# Redesigning a minibinder for a Bacillus aminotransferase

The target is a class IV aminotransferase from Bacillus.

Target sequence: TVPAEKEGVILQVRRNTPEGPFRLKSHHFLNNLYGKRELGHDAAKEGIFLTEGGAVAEGIVSNIFWRKDGCVYTPSLDTGILDGVTRRYVIERLADMGIEVIQGVYPLEELLFADEAWMTNSVQEIVPFRRIGSTEFPGKDGNLSKRLQEAYTNDRKAAKDYI

Starting binder: GHAKVLAYLSIGAQIFALLANGEAEKQPARFDSLVARIDRVEEALSDEELELVIPVMERFNREFGPDADPLPQNVDPDDSRATMRRYLAELLQ

In silico complex, binder last:
């Protein structure tokens, strides 16, 4: 089963950006495998890659979001990350709620100083972090991530009803 | 057997072909589905299986990955899968 919350582990292995035909892709098979080797086997953990320059990139199997005050942030595609389907959903859904997701290049401390953080992927959907490194977060008690997962669940059920 | 390792390599070959041929953006649902599938397999790999997959993918990436010279063109995923399986077989000898 999917854990209700995750511990984020900042990986020493950095996310690379390939040249040539792979430049627009954030998922690199070998880089992921090295990340998985570093992270180990624990369903309650997600490894978080930084770029070579130290900016927040993405998780091994996820995209990363955080909220500070009334603003939501996520790394921009210029960091070389995967433009995941659930990432796109969250950006669109927050816009519908009147919240613009600010996309950029952010040092790790911006994530660590956040009020709330969560990961996204198509299998686990929206999962909050209870901790990243030594920094504590609200986890499953986070208001915005909970609202997003409720909306995702409702949208998924509605789509099944129309097919 | 090595069922999960073989599943990983098979899905990886399909993703590699979509990326190398510039088709991933043209087939976003297929690309997203393959990514979800390989992520599930990756999560299930044991330490022993991971240590089989890594050297296979290291060798494949050197010859065909983003740093290859020349870069691969017109990739057939069946050829990529066969190559990866051959690398695995050689590793296990």
């Amino acid at each position: 089963t999917v854990p209700a919350e995750k511990e984020g582990v900042i990986l020493q292995v950095r996310r690379n950006t390939p040249e040539g035909p792979f430049r627009l892709k954030s998922h690199h098979f070998l880089n992921n495998l090295y990340g998985k080797r570093e992270l180990g086997h624990d369903a309650a953990k997600e490894g978080i890659f930084l770029t070579e320059g130290g900016a927040v990139a993405e998780g091994i199997v996820s995209n990363i979001f955080w909220r500070k005050d009334g603003c939501v942030y996520t790394p921009s595609l210029d960091t070389g990350i995967l433009d995941g389907v659930t990432r796109r959903y969250v950006i669109e859904r927050l816009a519908d709620m009147g919240i613009e997701v600010i996309q950029g290049v952010y040092p790790l401390e911006e994530l660590l100083f956040a009020d709330e953080a969560w990961m996204t992927n198509s299998v686990q959907e929206i999962v909050p972090f209870r901790r990243i490194g030594s920094t504590e977060f609200p986890g499953k008690d986070g208001n915005l991530s909970k609202r997003l997962q409720e909306a995702y669940t409702n949208d998924r059920k509605a789509a099944k009803d129309y097919i | 057997g090595h069922a999960k390792v073989l599943a990983y390599l098979s899905i990886g070959a399909q993703i590699f072909a979509l990326l190398a041929n510039g088709e991933a953006e043209k087939q976003p649902a297929r690309f997203d589905s393959l990514v979800a599938r390989i992520d599930r397999v990756e999560e299930a790999l044991s330490d022993e299986e991971l240590e089989l997959v890594i050297p296979v993918m290291e060798r494949f990436n050197r010859e065909f990955g983003p740093d290859a010279d020349p870069l691969p063109q017109n990739v057939d995923p069946d050829d990529s899968r066969a190559t990866m399986r051959r690398y695995l077989a050689e590793l296990l000898q």

Every structure and outcome here is a computed prediction, with nothing measured in a lab.

## Design 1: E58T

E58T, in binder helix 3, lowers predicted affinity. E58 lies against target L30 and hydrogen-bonds to target Y34, while the variant has no reliable pose. Threonine is probably too short to reach that tyrosine. The starting binder remains the working design.

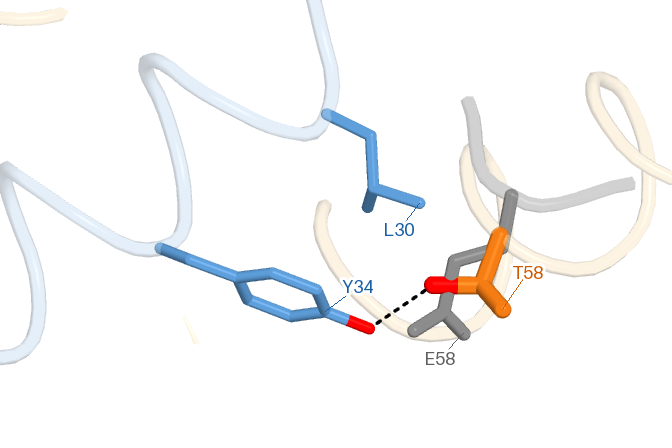
E58T beside target L30 and Y34, with the old side chain gray, the new one orange and target residues blue. The close-ups each come from a single predicted structure, whose polar contacts are dashed; the discussion ignores those that don't recur across predictions.

## Design 2: F16H

With F16H in helix 1, the binder ranks far higher and becomes the working design. Both rings rest against target F22. Histidine is smaller and more polar, but the unchanged contact does not explain the gain.

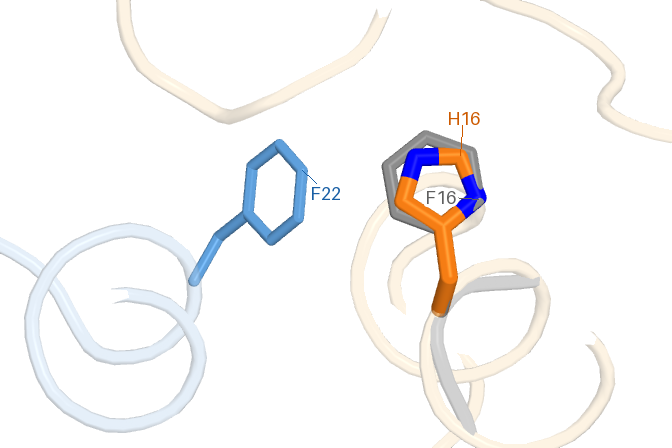
F16H beside target F22.

## Design 3: G12Y/F64E/D79E

G12Y/F64E/D79E ranks lower and is dropped. In helix 1, Y12 reaches target L33, where glycine had no stable contact. In helix 3, E64 loses the phenylalanine's faint contact with target F22, while position 79 in helix 4 stays off the interface. The pose shifts, perhaps to accommodate the tyrosine, though no substitution is tested separately.

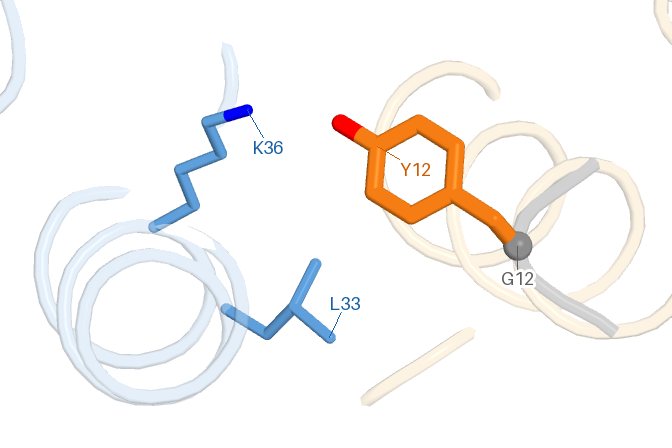
G12Y with target L33 and K36.

## Design 4: E51M/E58D/F64A

E51M/E58D/F64A, all in helix 3, gives far lower predicted affinity and is discarded. In the working design, E51 forms a salt bridge with target R37, E58 meets target L30 and Y34, and F64 grazes target F22. The variant cannot be placed with confidence. Losing the charge at 51 and shortening the hydrogen-bonding acid at 58 may both contribute.

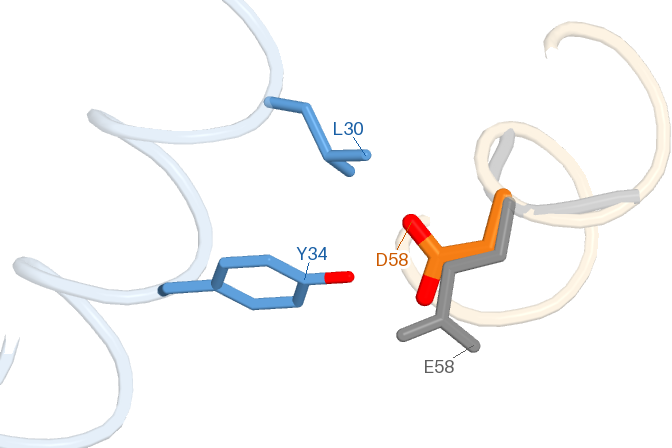
E58D near target L30 and Y34.

## Design 5: G1S/A13G/H16F/E42L

G1S/A13G/H16F/E42L ranks far higher, and all four substitutions enter the working design. In helix 2, E42 lay against target L33, whereas L42 lies against target K36. Leucine plausibly suits this spot because lysine's hydrocarbon stem offers a nonpolar surface, and burying a carboxylate is costly. Binder E43 also gains contact with target V61, and binder P66 with target H27.

Positions 1 and 13 make no stable target contact. Position 16 returns to phenylalanine, still against target F22, so histidine is not required for a high rank. The gain belongs to the set as a whole.

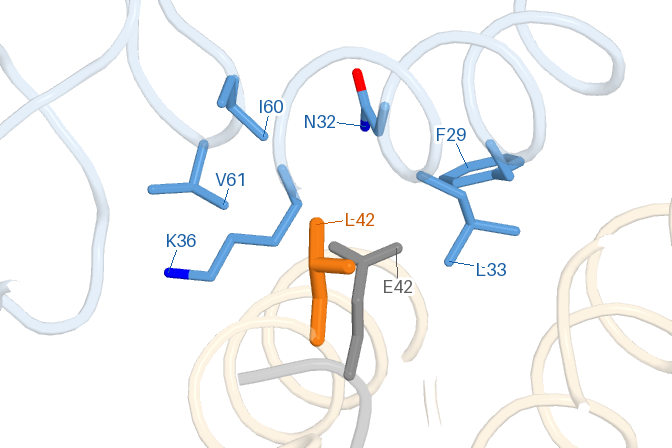
E42L among target F29, N32, L33, K36, I60 and V61.

## Design 6: A20R/L45S/M57V/L71I

Predicted affinity is far lower with A20R/L45S/M57V/L71I, which is set aside. Position 20 in helix 1 and loop position 71 both lose target F22. The backbone hydrogen bond of loop residue 45 moves from target H41 to R23, and residue 57 in helix 3 trades target L33 for F29. In the shifted pose, binder L50 and E58 also lose packing. The disturbance is too widespread to assign to one substitution.

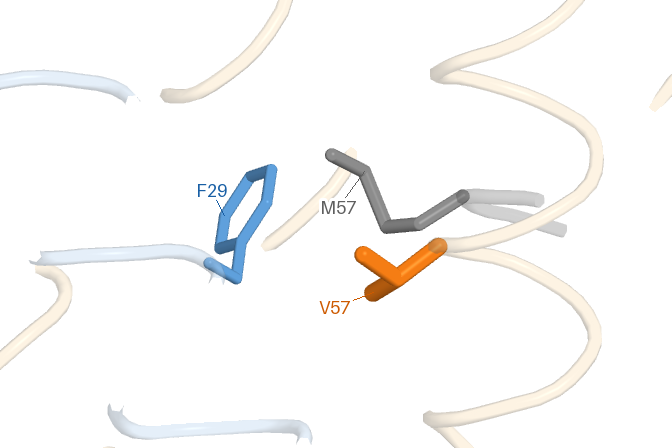
M57V beside target F29.

## Design 7: L45S

L45S alone ranks far lower than the working design and is not kept. The backbone hydrogen bond to target H41 survives, yet the pose shifts: binder A20 leaves target F22, and binder L50 leaves target L33 and R37. Leucine may brace the loop between helices 2 and 3. A side chain can therefore matter even when its residue meets the target through a backbone bond.

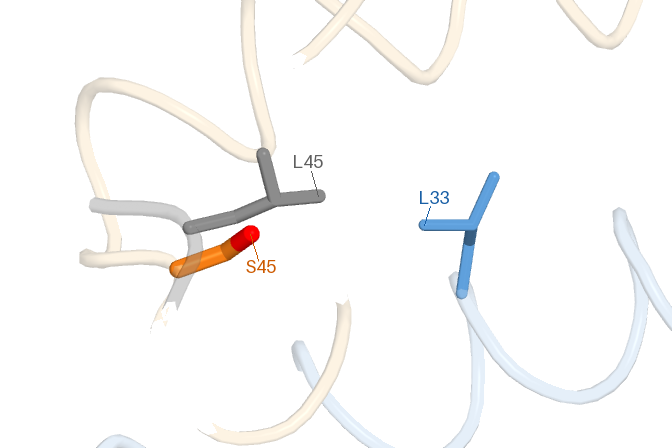
L45S with target L33.

## Design 8: I54K

I54K, in helix 3, sharply lowers predicted affinity, so isoleucine stays. I54 nestles against target L33, Y34 and R37, and no dependable pose emerges with lysine. A positive charge is probably unwelcome on this largely nonpolar patch, especially beside an arginine.

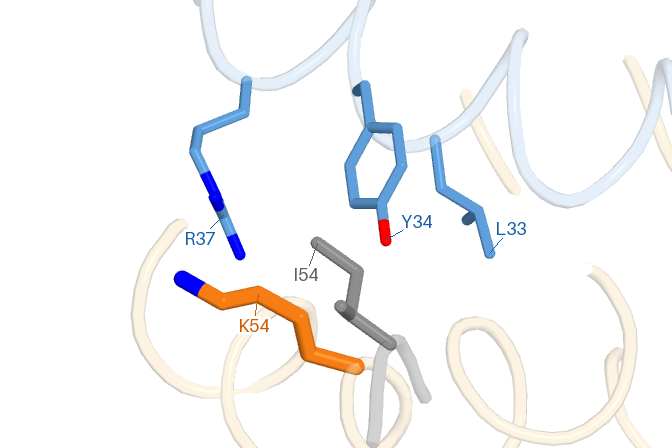
I54K with target L33, Y34 and R37.

## Design 9: G22D/E48R/R81F

G22D/E48R/R81F ranks far lower, leaving the working design unchanged. These positions lie in a loop, helix 3 and helix 4, respectively, and none holds a stable target contact before or after. The binder nevertheless adopts a different pose, which direct contacts cannot explain.

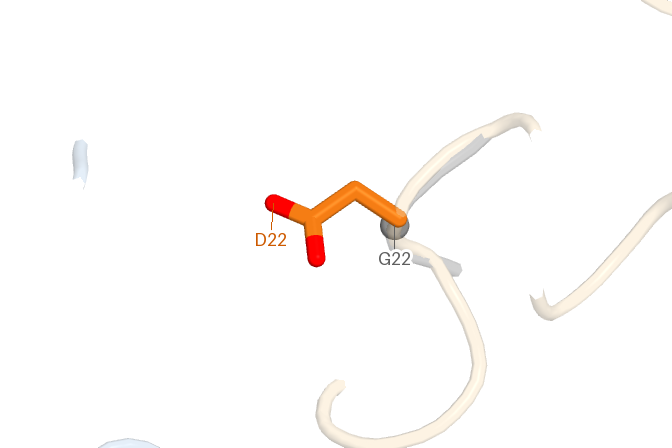
G22D, with no target residue close enough to draw.

## Design 10: L19N

With L19N in helix 1, predicted affinity is far lower, and the substitution is dropped. L19 rests against target K25 and S26, while the variant's placement is uncertain. Asparagine is close to leucine in size, but its amide needs hydrogen-bond partners and probably cannot replace the nonpolar packing.

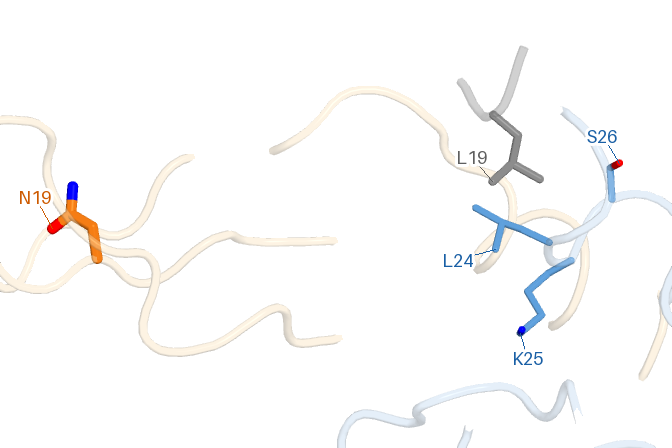
L19N near target L24, K25 and S26.

## Design 11: I38P

I38P, in helix 2, ranks far lower and is discarded. I38 contacts the ring of target F29, and the proline variant yields no trustworthy pose. Proline lacks the backbone NH needed for helical hydrogen bonding, so it may distort the helix as well as weaken this contact.

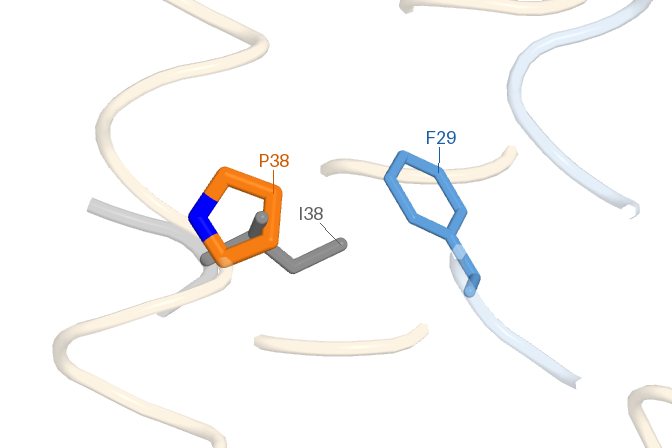
I38P beside target F29.

## Design 12: L6E/Y8W/R81F

L6E/Y8W/R81F has higher predicted affinity and becomes the working design. In helix 1, Y8 touched target L33 and hydrogen-bonded to the backbone of target F29. W8 gives up that bond but lies against both residues, suggesting that its broader ring suits this hydrophobic surface. Binder D47 also gains packing and a hydrogen bond with target H41.

Positions 6 and 81 stay off the interface, although indirect contributions cannot be excluded. R81F also appeared in design 9, so its own effect is unresolved.

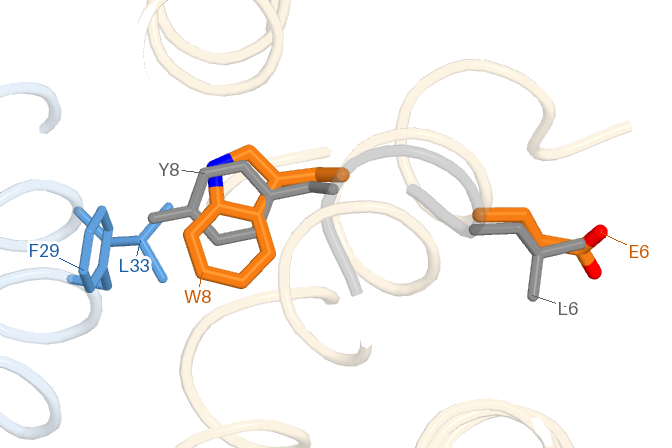
Y8W and L6E with target F29 and L33.

## Design 13: F31Y/I54P/L71V

F31Y/I54P/L71V ranks lower and is not carried forward. In helix 2, F31 contacted target L82, whereas Y31 only brushes target K25 and F29. P54 keeps target Y34 but loses L33 and R37, and position 71 still grazes target F22. Binder E51 loses its salt bridge to target R37, and binder D47 now bonds to the backbone of target H41. Proline may disturb helix 3, though the lost packing at 31 could also matter.

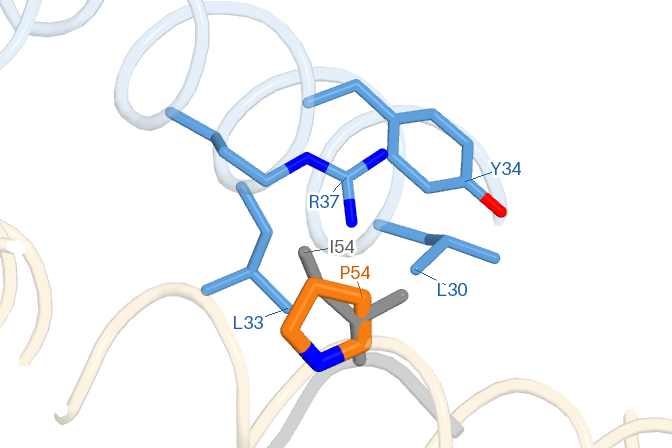
I54P with target L30, L33, Y34 and R37.

## Design 14: L42M/L45F/I54V

For L42M/L45F/I54V, predicted affinity is far lower, and the working design stands. Residue 42 moves from target N32, L33 and K36 to S26 and L30. Residue 45 loses its bond to target H41 and just skims target R23. Residue 54 exchanges target L33, Y34 and R37 for F22 and K25. All three remain hydrophobic, which suggests that side-chain shape matters as well.

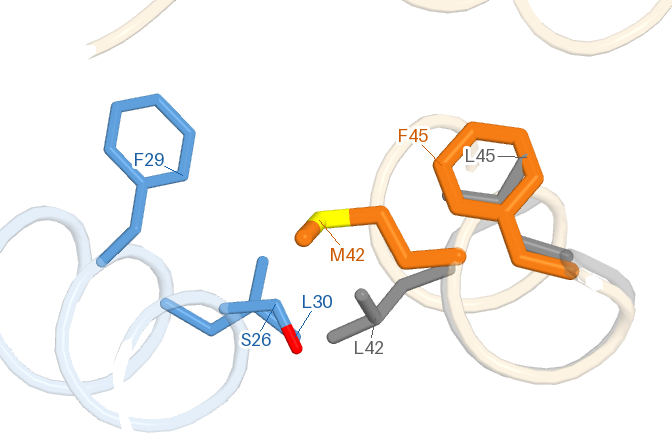
L42M and L45F with target S26, F29 and L30.

## Design 15: L19A/E51K/P66V

L19A/E51K/P66V ranks lower and is dropped. The small A19 scarcely reaches target F22, K25 and S26, against which leucine sat. Reversing the charge at 51 removes the salt bridge to target R37. In the loop, V66 keeps target S26 and H27 but loses F22 and R23. Any of these losses could contribute.

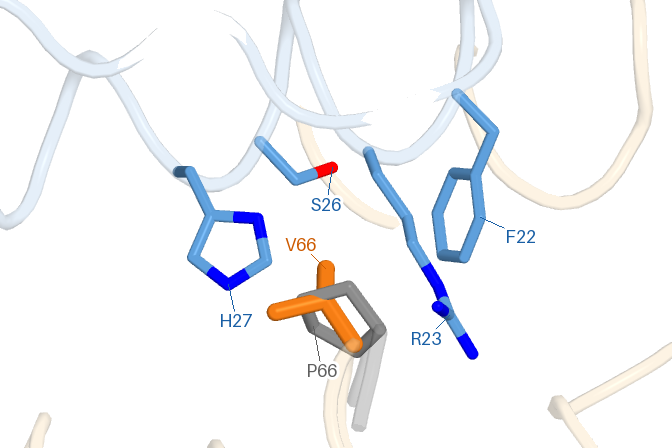
P66V with target F22, R23, S26 and H27.

## Design 16: L50W

L50W, in helix 3, gives far lower predicted affinity and is not kept. Tryptophan meets the same target residues as leucine: L33, K36 and R37. In helix 2, however, F31 loses target L82, D32 loses its salt bridge to target R88, and D39 trades target V61 for a salt bridge with target K36. The bulky ring may lever that helix out of position.

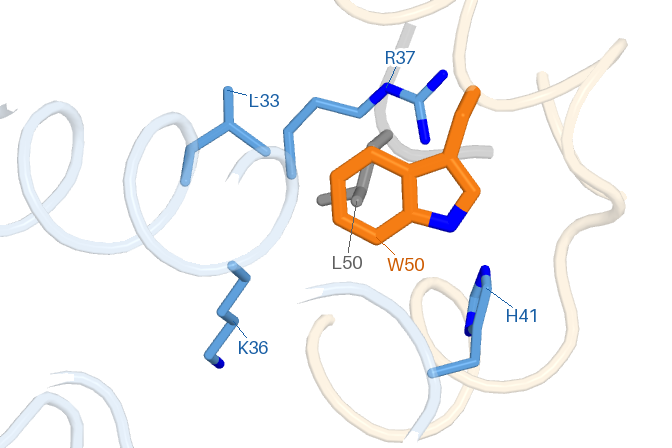
L50W with target L33, K36, R37 and H41.

## The final design

Design 12 is the best overall and ranks far higher than the start, from which it differs by G1S/L6E/Y8W/A13G/E42L/R81F. Its interface is predicted with confidence.

Final binder: SHAKVEAWLSIGGQIFALLANGEAEKQPARFDSLVARIDRVLEALSDEELELVIPVMERFNREFGPDADPLPQNVDPDDSFATMRRYLAELLQ

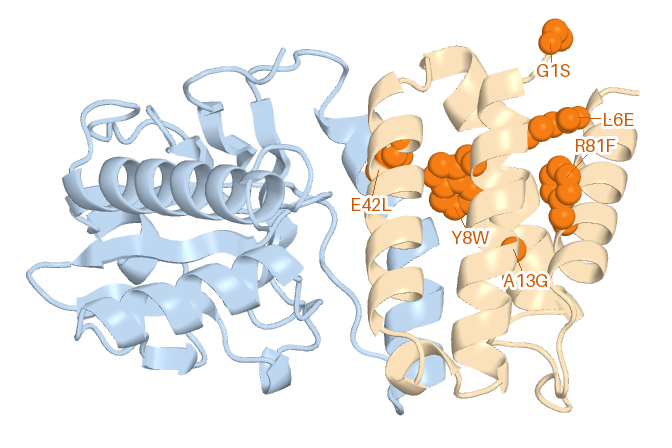
The final complex, with the target pale blue, the binder pale orange and side chains that differ from the start as orange spheres.

## What this target wants from a binder

The predictions favor close-fitting hydrophobic side chains around target F29 and L33: a broad aromatic at binder position 8, leucines at 42 and 50, and isoleucines at 38 and 54. Binder F16, L19, A20 and P66 cover target F22, with histidine also accepted at 16, and binder F31 covers target L82.

Around this core, the favored design pairs binder acids with target partners: D32 with R88, D47 with H41, E51 with R37 and E58 with Y34. It also keeps leucine at binder loop position 45.

Single substitutions argue against polar replacements at binder positions 19, 45 and 54, a short side chain at 58, extra bulk at 50 and proline within helix 2. The preferences for binder W8 and L42 are less certain, because each arrived with other substitutions.